The target was a DUF3284 domain-containing protein from Enterococcus cecorum.

Target sequence: MKVTRTIPVTSDEFYDCIENEVMQHAQSKKIHSGLTYNILNKKSGINTTIHIIEYTRHQCYSFTFSSLSENITISYHTEETEDGLKIKMEQIIDGYETKKMNKIFKWFSDGVYLGRMTDTIFEMQKKIEKQRKVV

Starting nanobody sequence: QVQLQESGGGSVQAGGSLRLSCVASGSIDSINFYDWYRQAPGKQRELVAGISSRGRANYGDFVKGRFTISRDNAKNTVYLQMDSLKPEDTAVYYCAAFNFSIAVPFLAYWGHGTQVTVSS

Backbone model:
């Protein structure tokens, strides 16, 4: 599944958000390919393990994690343009079969997945704009 | 850290109606999506309905026309209106919320579930 959208943010703003979020959880001074860290929800007791596959600032951020019984890989590929930051978002879910989906996965065959990816890019823009603290 | 609390489950006769509620609390400003799932004894959990932060609703094929998902952002509540209930709708119904972050955009939080029982 792929979605590409250009949003009016800088590459520095986008990658700073990624680095700040990862370093809060990983207690690492730097993000790098191969970094693994955990996010613990203390109220539910659920521990989510994140594995960074590739990180190249201003170019690529790719990672994998488990959700339910599925292994999910998300990749961002970015390019600055005169109109803003061009973001290509890719999502791969292991165990996904488009033509033989059980009821749990029927969701993905109706285009809902692309809608959720598009909404996610919009939320990135909103979060970055809020963090600018424009007066 | 998001907490979800479902309510509105219970027993009803076939053809009846129920309204489930899911109240979200905690760090809810980053929630992108709410979903309702259900799980009957001996069966896998299945998607019932989902709703985005902009109010875009989606449904599982078995639901078509009988259930309606909605949200009230002022109350941080997601609803599932269940009409024309059938005995096959008997299940534990779970609310799920998907927290947005740029680094991990689809992290899920789950409620404890509410029992729905439909008798013939």
């Amino acid at each position: 599944m792929k979605v590409t959208r250009t949003i009016p943010v800088t590459s520095d703003e986008f990658y700073d958000c990624i680095e700040n979020e990862v370093m809060q959880h990983a207690q690492s001074k730097k993000i790098h390919s191969g970094l693994t860290y955990n996010i613990l929800n203390k109220k539910s007791g659920i521990n989510t393990t994140i594995h960074i596959i590739e990180y190249t600032r201003h170019q690529c951020y790719s990672f994998t994690f488990s959700s339910l019984s599925e292994n999910i890989t998300i990749s961002y590929h970015t390019e600055e343009t005169e109109d803003g930051l061009k973001i290509k978002m890719e999502q791969i879910i292991d165990g996904y079969e488009t033509k033989k989906m059980n009821k749990i996965f029927k969701w993905f065959s109706d285009g809902v997945y692309l809608g959720r990816m598009t909404d996610t890019i919009f939320e990135m823009q909103k979060k970055i704009e809020k963090q600018r603290k424009v007066v | 850290q998001v907490q979800l609390q479902e309510s509105g489950g219970g027993s009803v006769q076939a053809g009846g109606s129920l309204r489930l509620s899911c109240v979200a609390s905690g760090s809810i400003d980053s929630i992108n999506f709410y979903d309702w799932y259900r799980q009957a004894p001996g069966k896998q959990r299945e998607l019932v309905a989902g709703i985005s932060s902009r109010g875009r609703a989606n449904y599982g094929d078995f639901v078509k026309g009988r259930f309606t998902i909605s949200r009230d952002n002022a109350k941080n509540t997601v609803y599932l209106q269940m009409d024309s209930l059938k005995p096959e709708d008997t299940a534990v119904y779970y609310c799920a919320a998907f927290n947005f972050s740029i680094a991990v955009p689809f992290l899920a939080y789950w409620g404890h579930g509410t029992q729905v029982t439909v008798s013939s």

All structures and changes in binding were computed rather than measured.

## Variant 1: Y34R/S101R

Given Y34R/S101R, the variant was expected to bind far better than the starting nanobody. In CDR3, R101 lost serine's hydrogen bond to target E21, while CDR1 position 34 made no lasting contact as either residue. The binder shifted, its framework Y37 hydrogen-bonding to target W107 and its F100 meeting target Y113 and R116. This repositioning may explain the gain, though neither substitution could be credited alone. The variant became the working design.

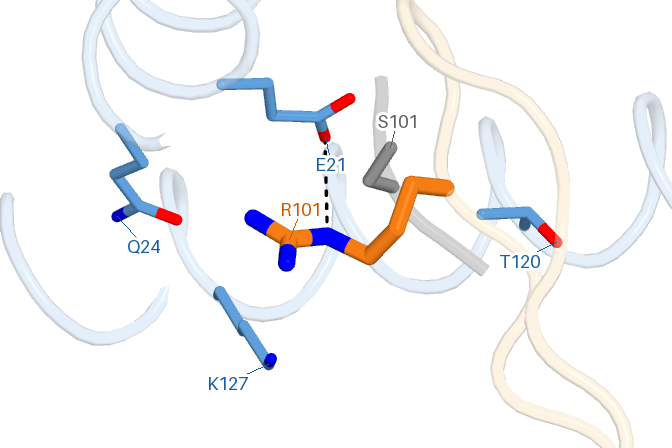
S101R is shown with target E21, Q24, T120 and K127, with the old side chain gray, the new one orange and target residues blue. Throughout, dashed lines are the polar contacts of just the one model drawn; the text goes by what most predictions agree on, which may be fewer bonds.

## Variant 2: N58D/V104Q/F106R

The N58D/V104Q/F106R variant probably bound far less strongly than the working design and was dropped. No reliable complex emerged. In CDR3, V104 had rested against target V22 and H25, and F106 against target W107, F108 and Y113. Arginine may have suited that aromatic patch poorly.

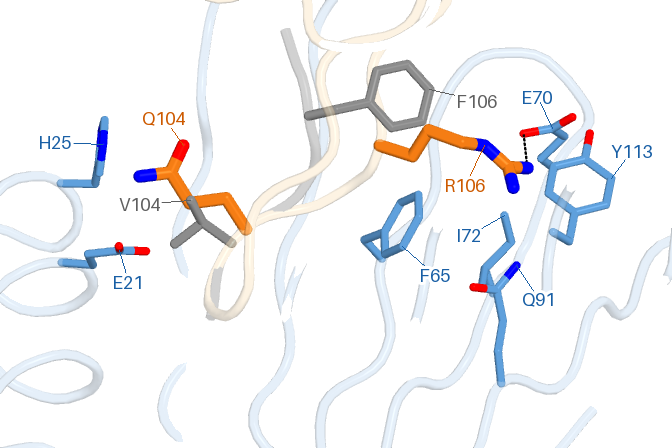
V104Q/F106R is shown with target E21, H25, F65 and Y113.

## Variant 3: F33Y/R101I/V104T

Once F33Y/R101I/V104T was introduced, predicted binding became much weaker, and the working design stood. The binder could not be placed reliably. Its F33 had lain against target R116 and D119, while its R101 only grazed the surface. Hydroxyls added at binder positions 33 and 104 may have been costly to bury.

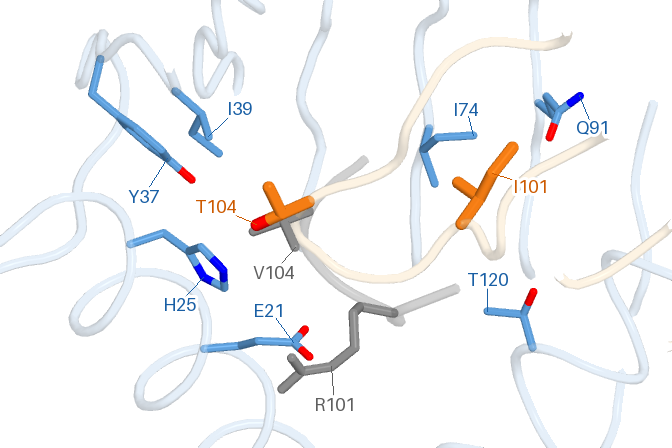
R101I/V104T is shown with target E21, H25, Y37 and T120.

## Variant 4: F33E/I102Y/A103V

With F33E/I102Y/A103V in place, the binder was predicted to fall far below the working design and was discarded. Its position was uncertain. Binder I102 had nestled against target F14, I121 and M124, and A103 against target I18, E21 and Y61, both backbones hydrogen-bonding to target E21. Larger side chains plausibly crowded this close fit.

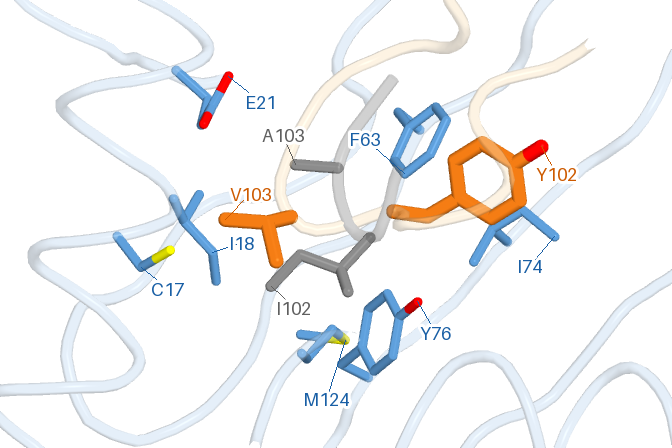
I102Y/A103V is shown with target I18, E21, Y76 and M124.

## Variant 5: F98M/V104L/P105G

The computed verdict on F98M/V104L/P105G was greatly reduced binding, so none was kept. Binder M98 lost phenylalanine's contact with target W107, although L104 reached target Y37 and I39. Binder P105 had sat against target T48, I50, F63 and F65, a patch that glycine only skimmed. Removing the proline ring probably sacrificed both packing and loop rigidity.

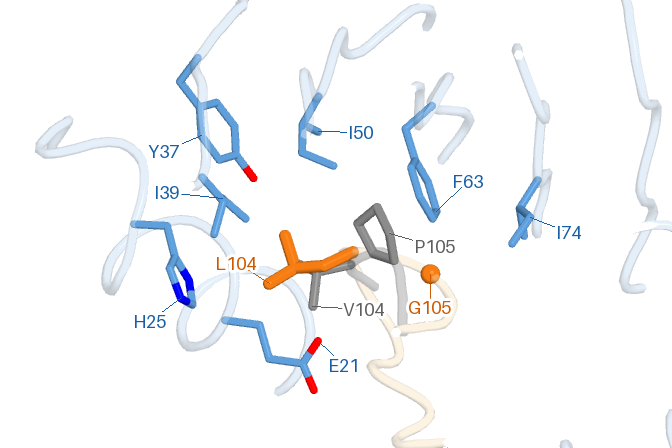
V104L/P105G is shown with target H25, Y37, I39, I50 and F63.

## Variant 6: I28T/R101A/P105G

Given I28T/R101A/P105G, the variant was expected to fall well short of the working design and was set aside. Binder position 28 had no lasting contact before or after, and A101 only brushed target E21. Binder G105 again left target F63 and F65 thinly covered, a likely contributor to the loss.

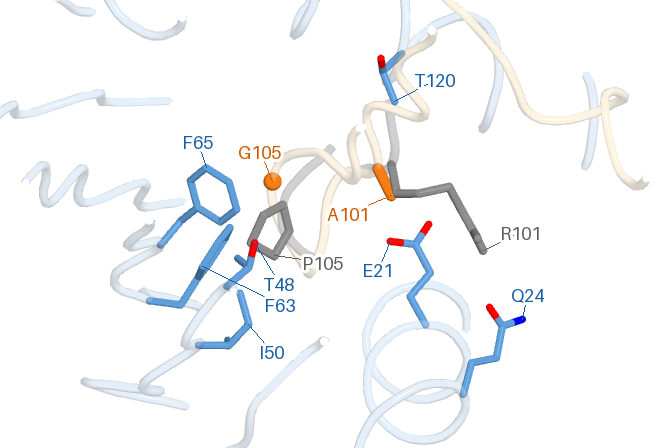
R101A/P105G is shown with target E21, I50, F63 and F65.

## Variant 7: D35E/F100N

The D35E/F100N variant probably bound much less strongly and was rejected. Binder E35 preserved the salt bridge to target R116, but N100 lost phenylalanine's packing against target W107, Y113 and R116, and the binder moved. A small polar amide was presumably a poor replacement for the broad ring.

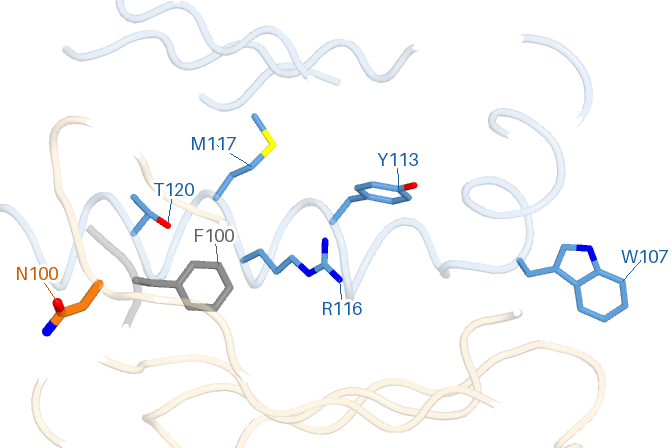
F100N is shown with target W107, Y113 and R116.

## Variant 8: S53K/R56N/I102Y

Once S53K/R56N/I102Y was introduced, the nanobody was modelled as a far weaker binder, with no dependable placement, and was dropped. In CDR2, S53 had hydrogen-bonded to target E123, and R56 had formed a salt bridge with target D119. Disturbing these pairings could have hurt, as could forcing tyrosine into the space that held binder I102.

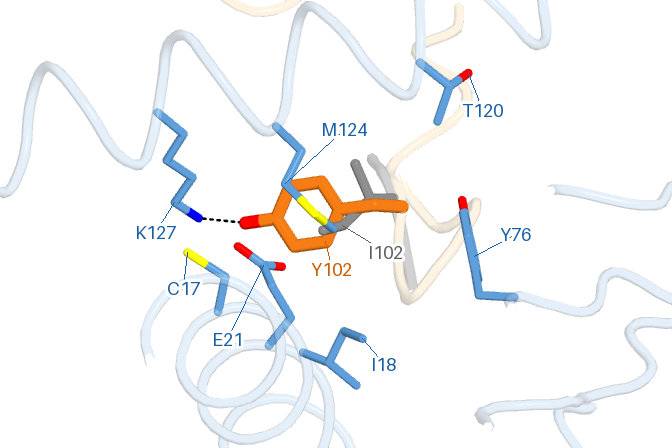
I102Y is shown with target C17, I18, E21, Y76 and M124.

## Variant 9: R101S/P105G

With R101S/P105G in place, the binder was predicted to trail the working design by a wide margin and was not retained. Binder S101 recovered its hydrogen bond to target E21, but G105 scarcely reached target F63, F65 and I74. Every variant with this glycine had fared poorly, suggesting that proline mattered, although it was never replaced alone.

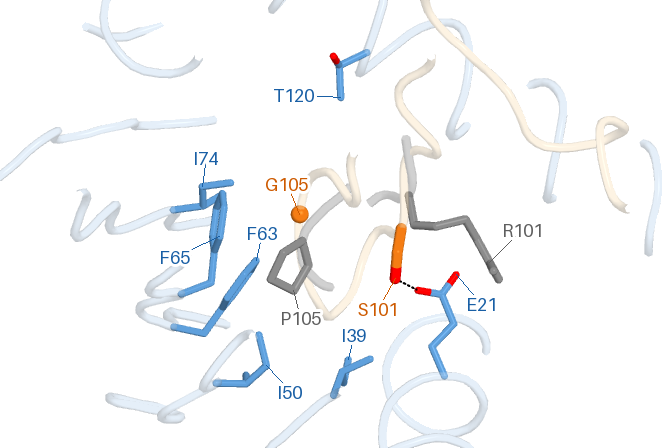
R101S/P105G is shown with target E21, F63, F65 and I74.

## Variant 10: N32K/R101K

The predicted verdict on N32K/R101K was sharply reduced binding, leaving the working design unchanged. In CDR1, K32 lost asparagine's light contact with target T120 and E123, while binder K101 settled against target E21. These modest changes did not explain so large a loss.

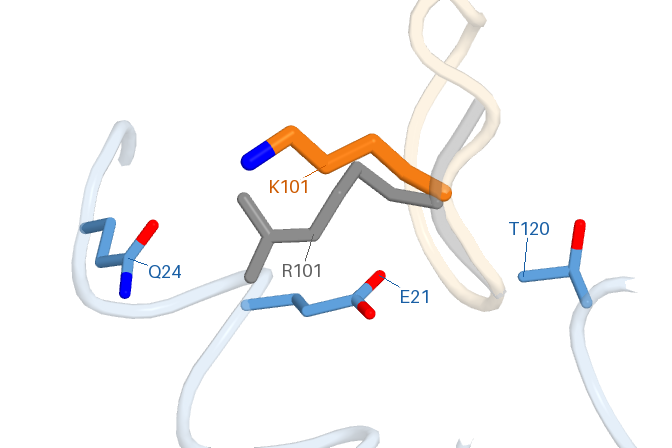
R101K is shown with target E21, Q24 and T120.

## Variant 11: N32I/N58D/V104Q

Given N32I/N58D/V104Q, the variant was expected to surpass the working design, and it took over that role. Binder I32 leaned on target E123. Binder D58 met target V112 and formed a salt bridge with target R116, which asparagine had only grazed. Binder Q104 hydrogen-bonded to target E21 and Y37, its amide offering chemistry that valine lacks. The binder also shifted, bringing its S52 against target D119.

N58D/V104Q had also appeared in variant 2, suggesting that F106R was harmful there, that N32I was important here, or both.

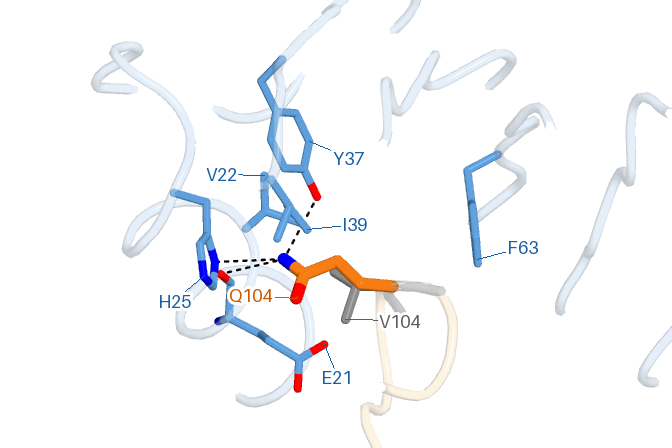
V104Q is shown with target E21, V22, H25, Y37 and I39.

## Variant 12: D58E/Y59W

The D58E/Y59W variant probably bound far less strongly than the new working design and was discarded. In CDR2, E58 kept the salt bridge to target R116 but lost the packing against target V112, and W59 found no stable partner. Preserving charge was apparently not enough, though the bulky tryptophan may also have been responsible.

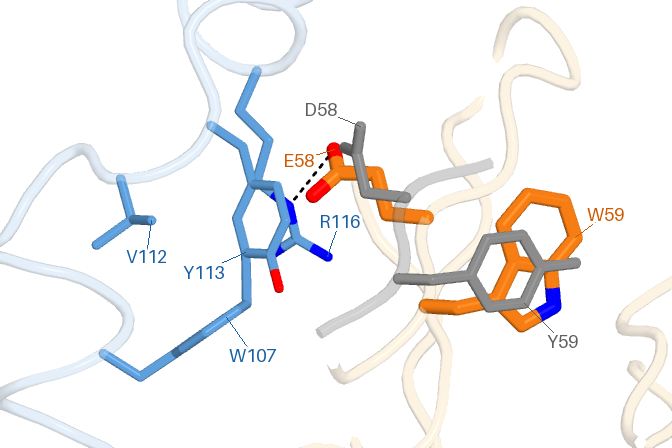
D58E/Y59W is shown with target W107, V112, Y113 and R116.

## Variant 13: I32N/Q104L/F106P

Once I32N/Q104L/F106P was introduced, computed binding became much weaker, so the working design stayed. Binder N32 gained a hydrogen bond to target E123, and position 106 moved from target T120 to W107 and F108. Binder L104 still touched target E21 and Y37 but lacked glutamine's hydrogen bonds, while binder R56 lost its salt bridge to target D119. These polar losses may have outweighed the gains.

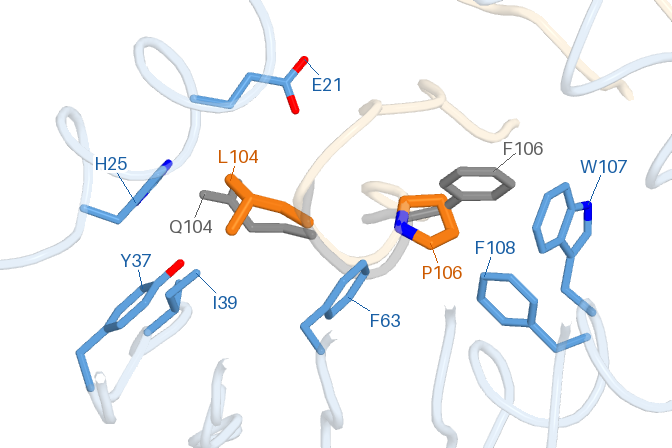
Q104L/F106P is shown with target E21, Y37, W107 and F108.

## Variant 14: F100M/F106L/L107N

With F100M/F106L/L107N in place, the binder was predicted to underperform the working design and was not kept. Binder M100 retained phenylalanine's contacts with target E123 and M124, perhaps limiting the damage. Binder positions 106 and 107 lost hold of target T120 and N41, respectively, suggesting that smaller or more polar side chains covered this surface less well.

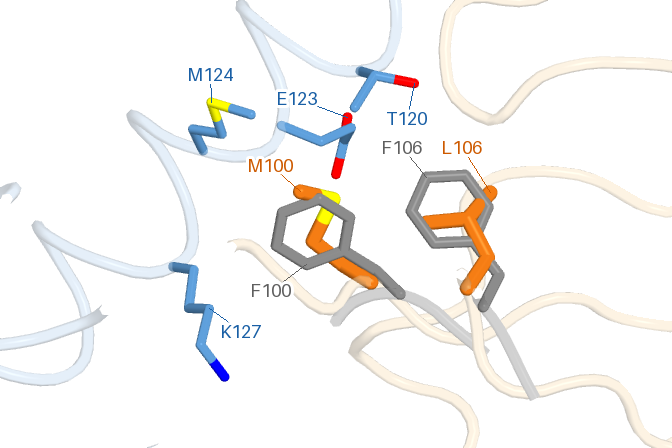
F100M/F106L is shown with target T120, E123, M124 and K127.

## Variant 15: F33L/F106A/L107M

The modelled verdict on F33L/F106A/L107M was greatly reduced binding, and the variant was dropped. Binder L33 lost the ring's contacts with target R116 and D119. In a shifted complex, binder A106 formed a backbone hydrogen bond with target Y113 and M107 met target V112, but binder S52 separated from target D119. The phenylalanines may have helped hold the earlier orientation.

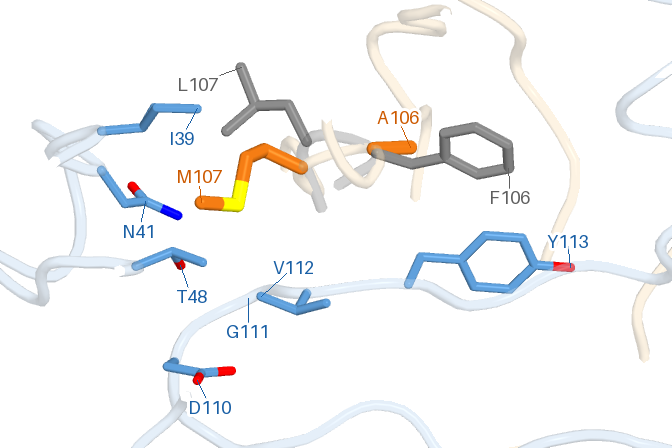
F106A/L107M is shown with target N41, V112 and Y113.

## Variant 16: S52Y/I102E

Given S52Y/I102E, the variant was expected to fall far short of the working design and was rejected. No trustworthy arrangement was found. Binder I102 had sat among target F14, C17, I18, E21 and M124, where glutamate would probably bury a charge beside another acid. Tyrosine may also have been too large to replace binder S52 against target D119.

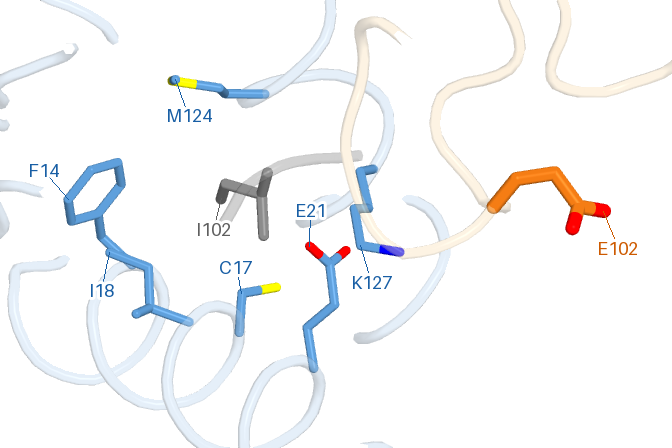
I102E is shown laid onto the earlier design's pose, with target F14, I18, E21 and M124.

## What the target wants

The best design overall combined Y34R/S101R with N32I/N58D/V104Q and was predicted to bind far better than the start.

Final sequence: QVQLQESGGGSVQAGGSLRLSCVASGSIDSIIFRDWYRQAPGKQRELVAGISSRGRADYGDFVKGRFTISRDNAKNTVYLQMDSLKPEDTAVYYCAAFNFRIAQPFLAYWGHGTQVTVSS

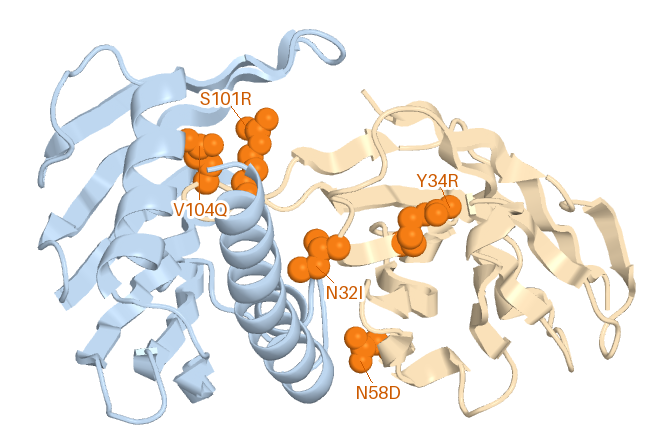
The final complex is shown with the target pale blue, the binder pale orange and the side chains that differ from the start as orange spheres.

Because substitutions came in groups, preferences at single positions remain inferences. The predictions favored a closely fitted, largely hydrophobic CDR3: I102 against target F14, I18 and M124, a small A103 with its backbone bonded to target E21 and Y61, and P105 against target I50, F63 and F65. Binder Q104 added hydrogen bonds to target E21 and Y37, with nonpolar F100, F106 and L107 on the loop's flanks.

Along the target helix bearing R116, D119 and E123, the predictions favored complementary binder residues: acidic D35 and D58, basic R54 and R56, small hydrogen-bonding S52 and S53, and packing from I32 and F33. Binder R34 and R101 were favored together, without a clear direct contact to explain why.

They disfavored variants with glycine at binder position 105, bulk or charge at 102, larger residues at 52, 53 or 103, or replacements for the phenylalanines at 33, 100 and 106.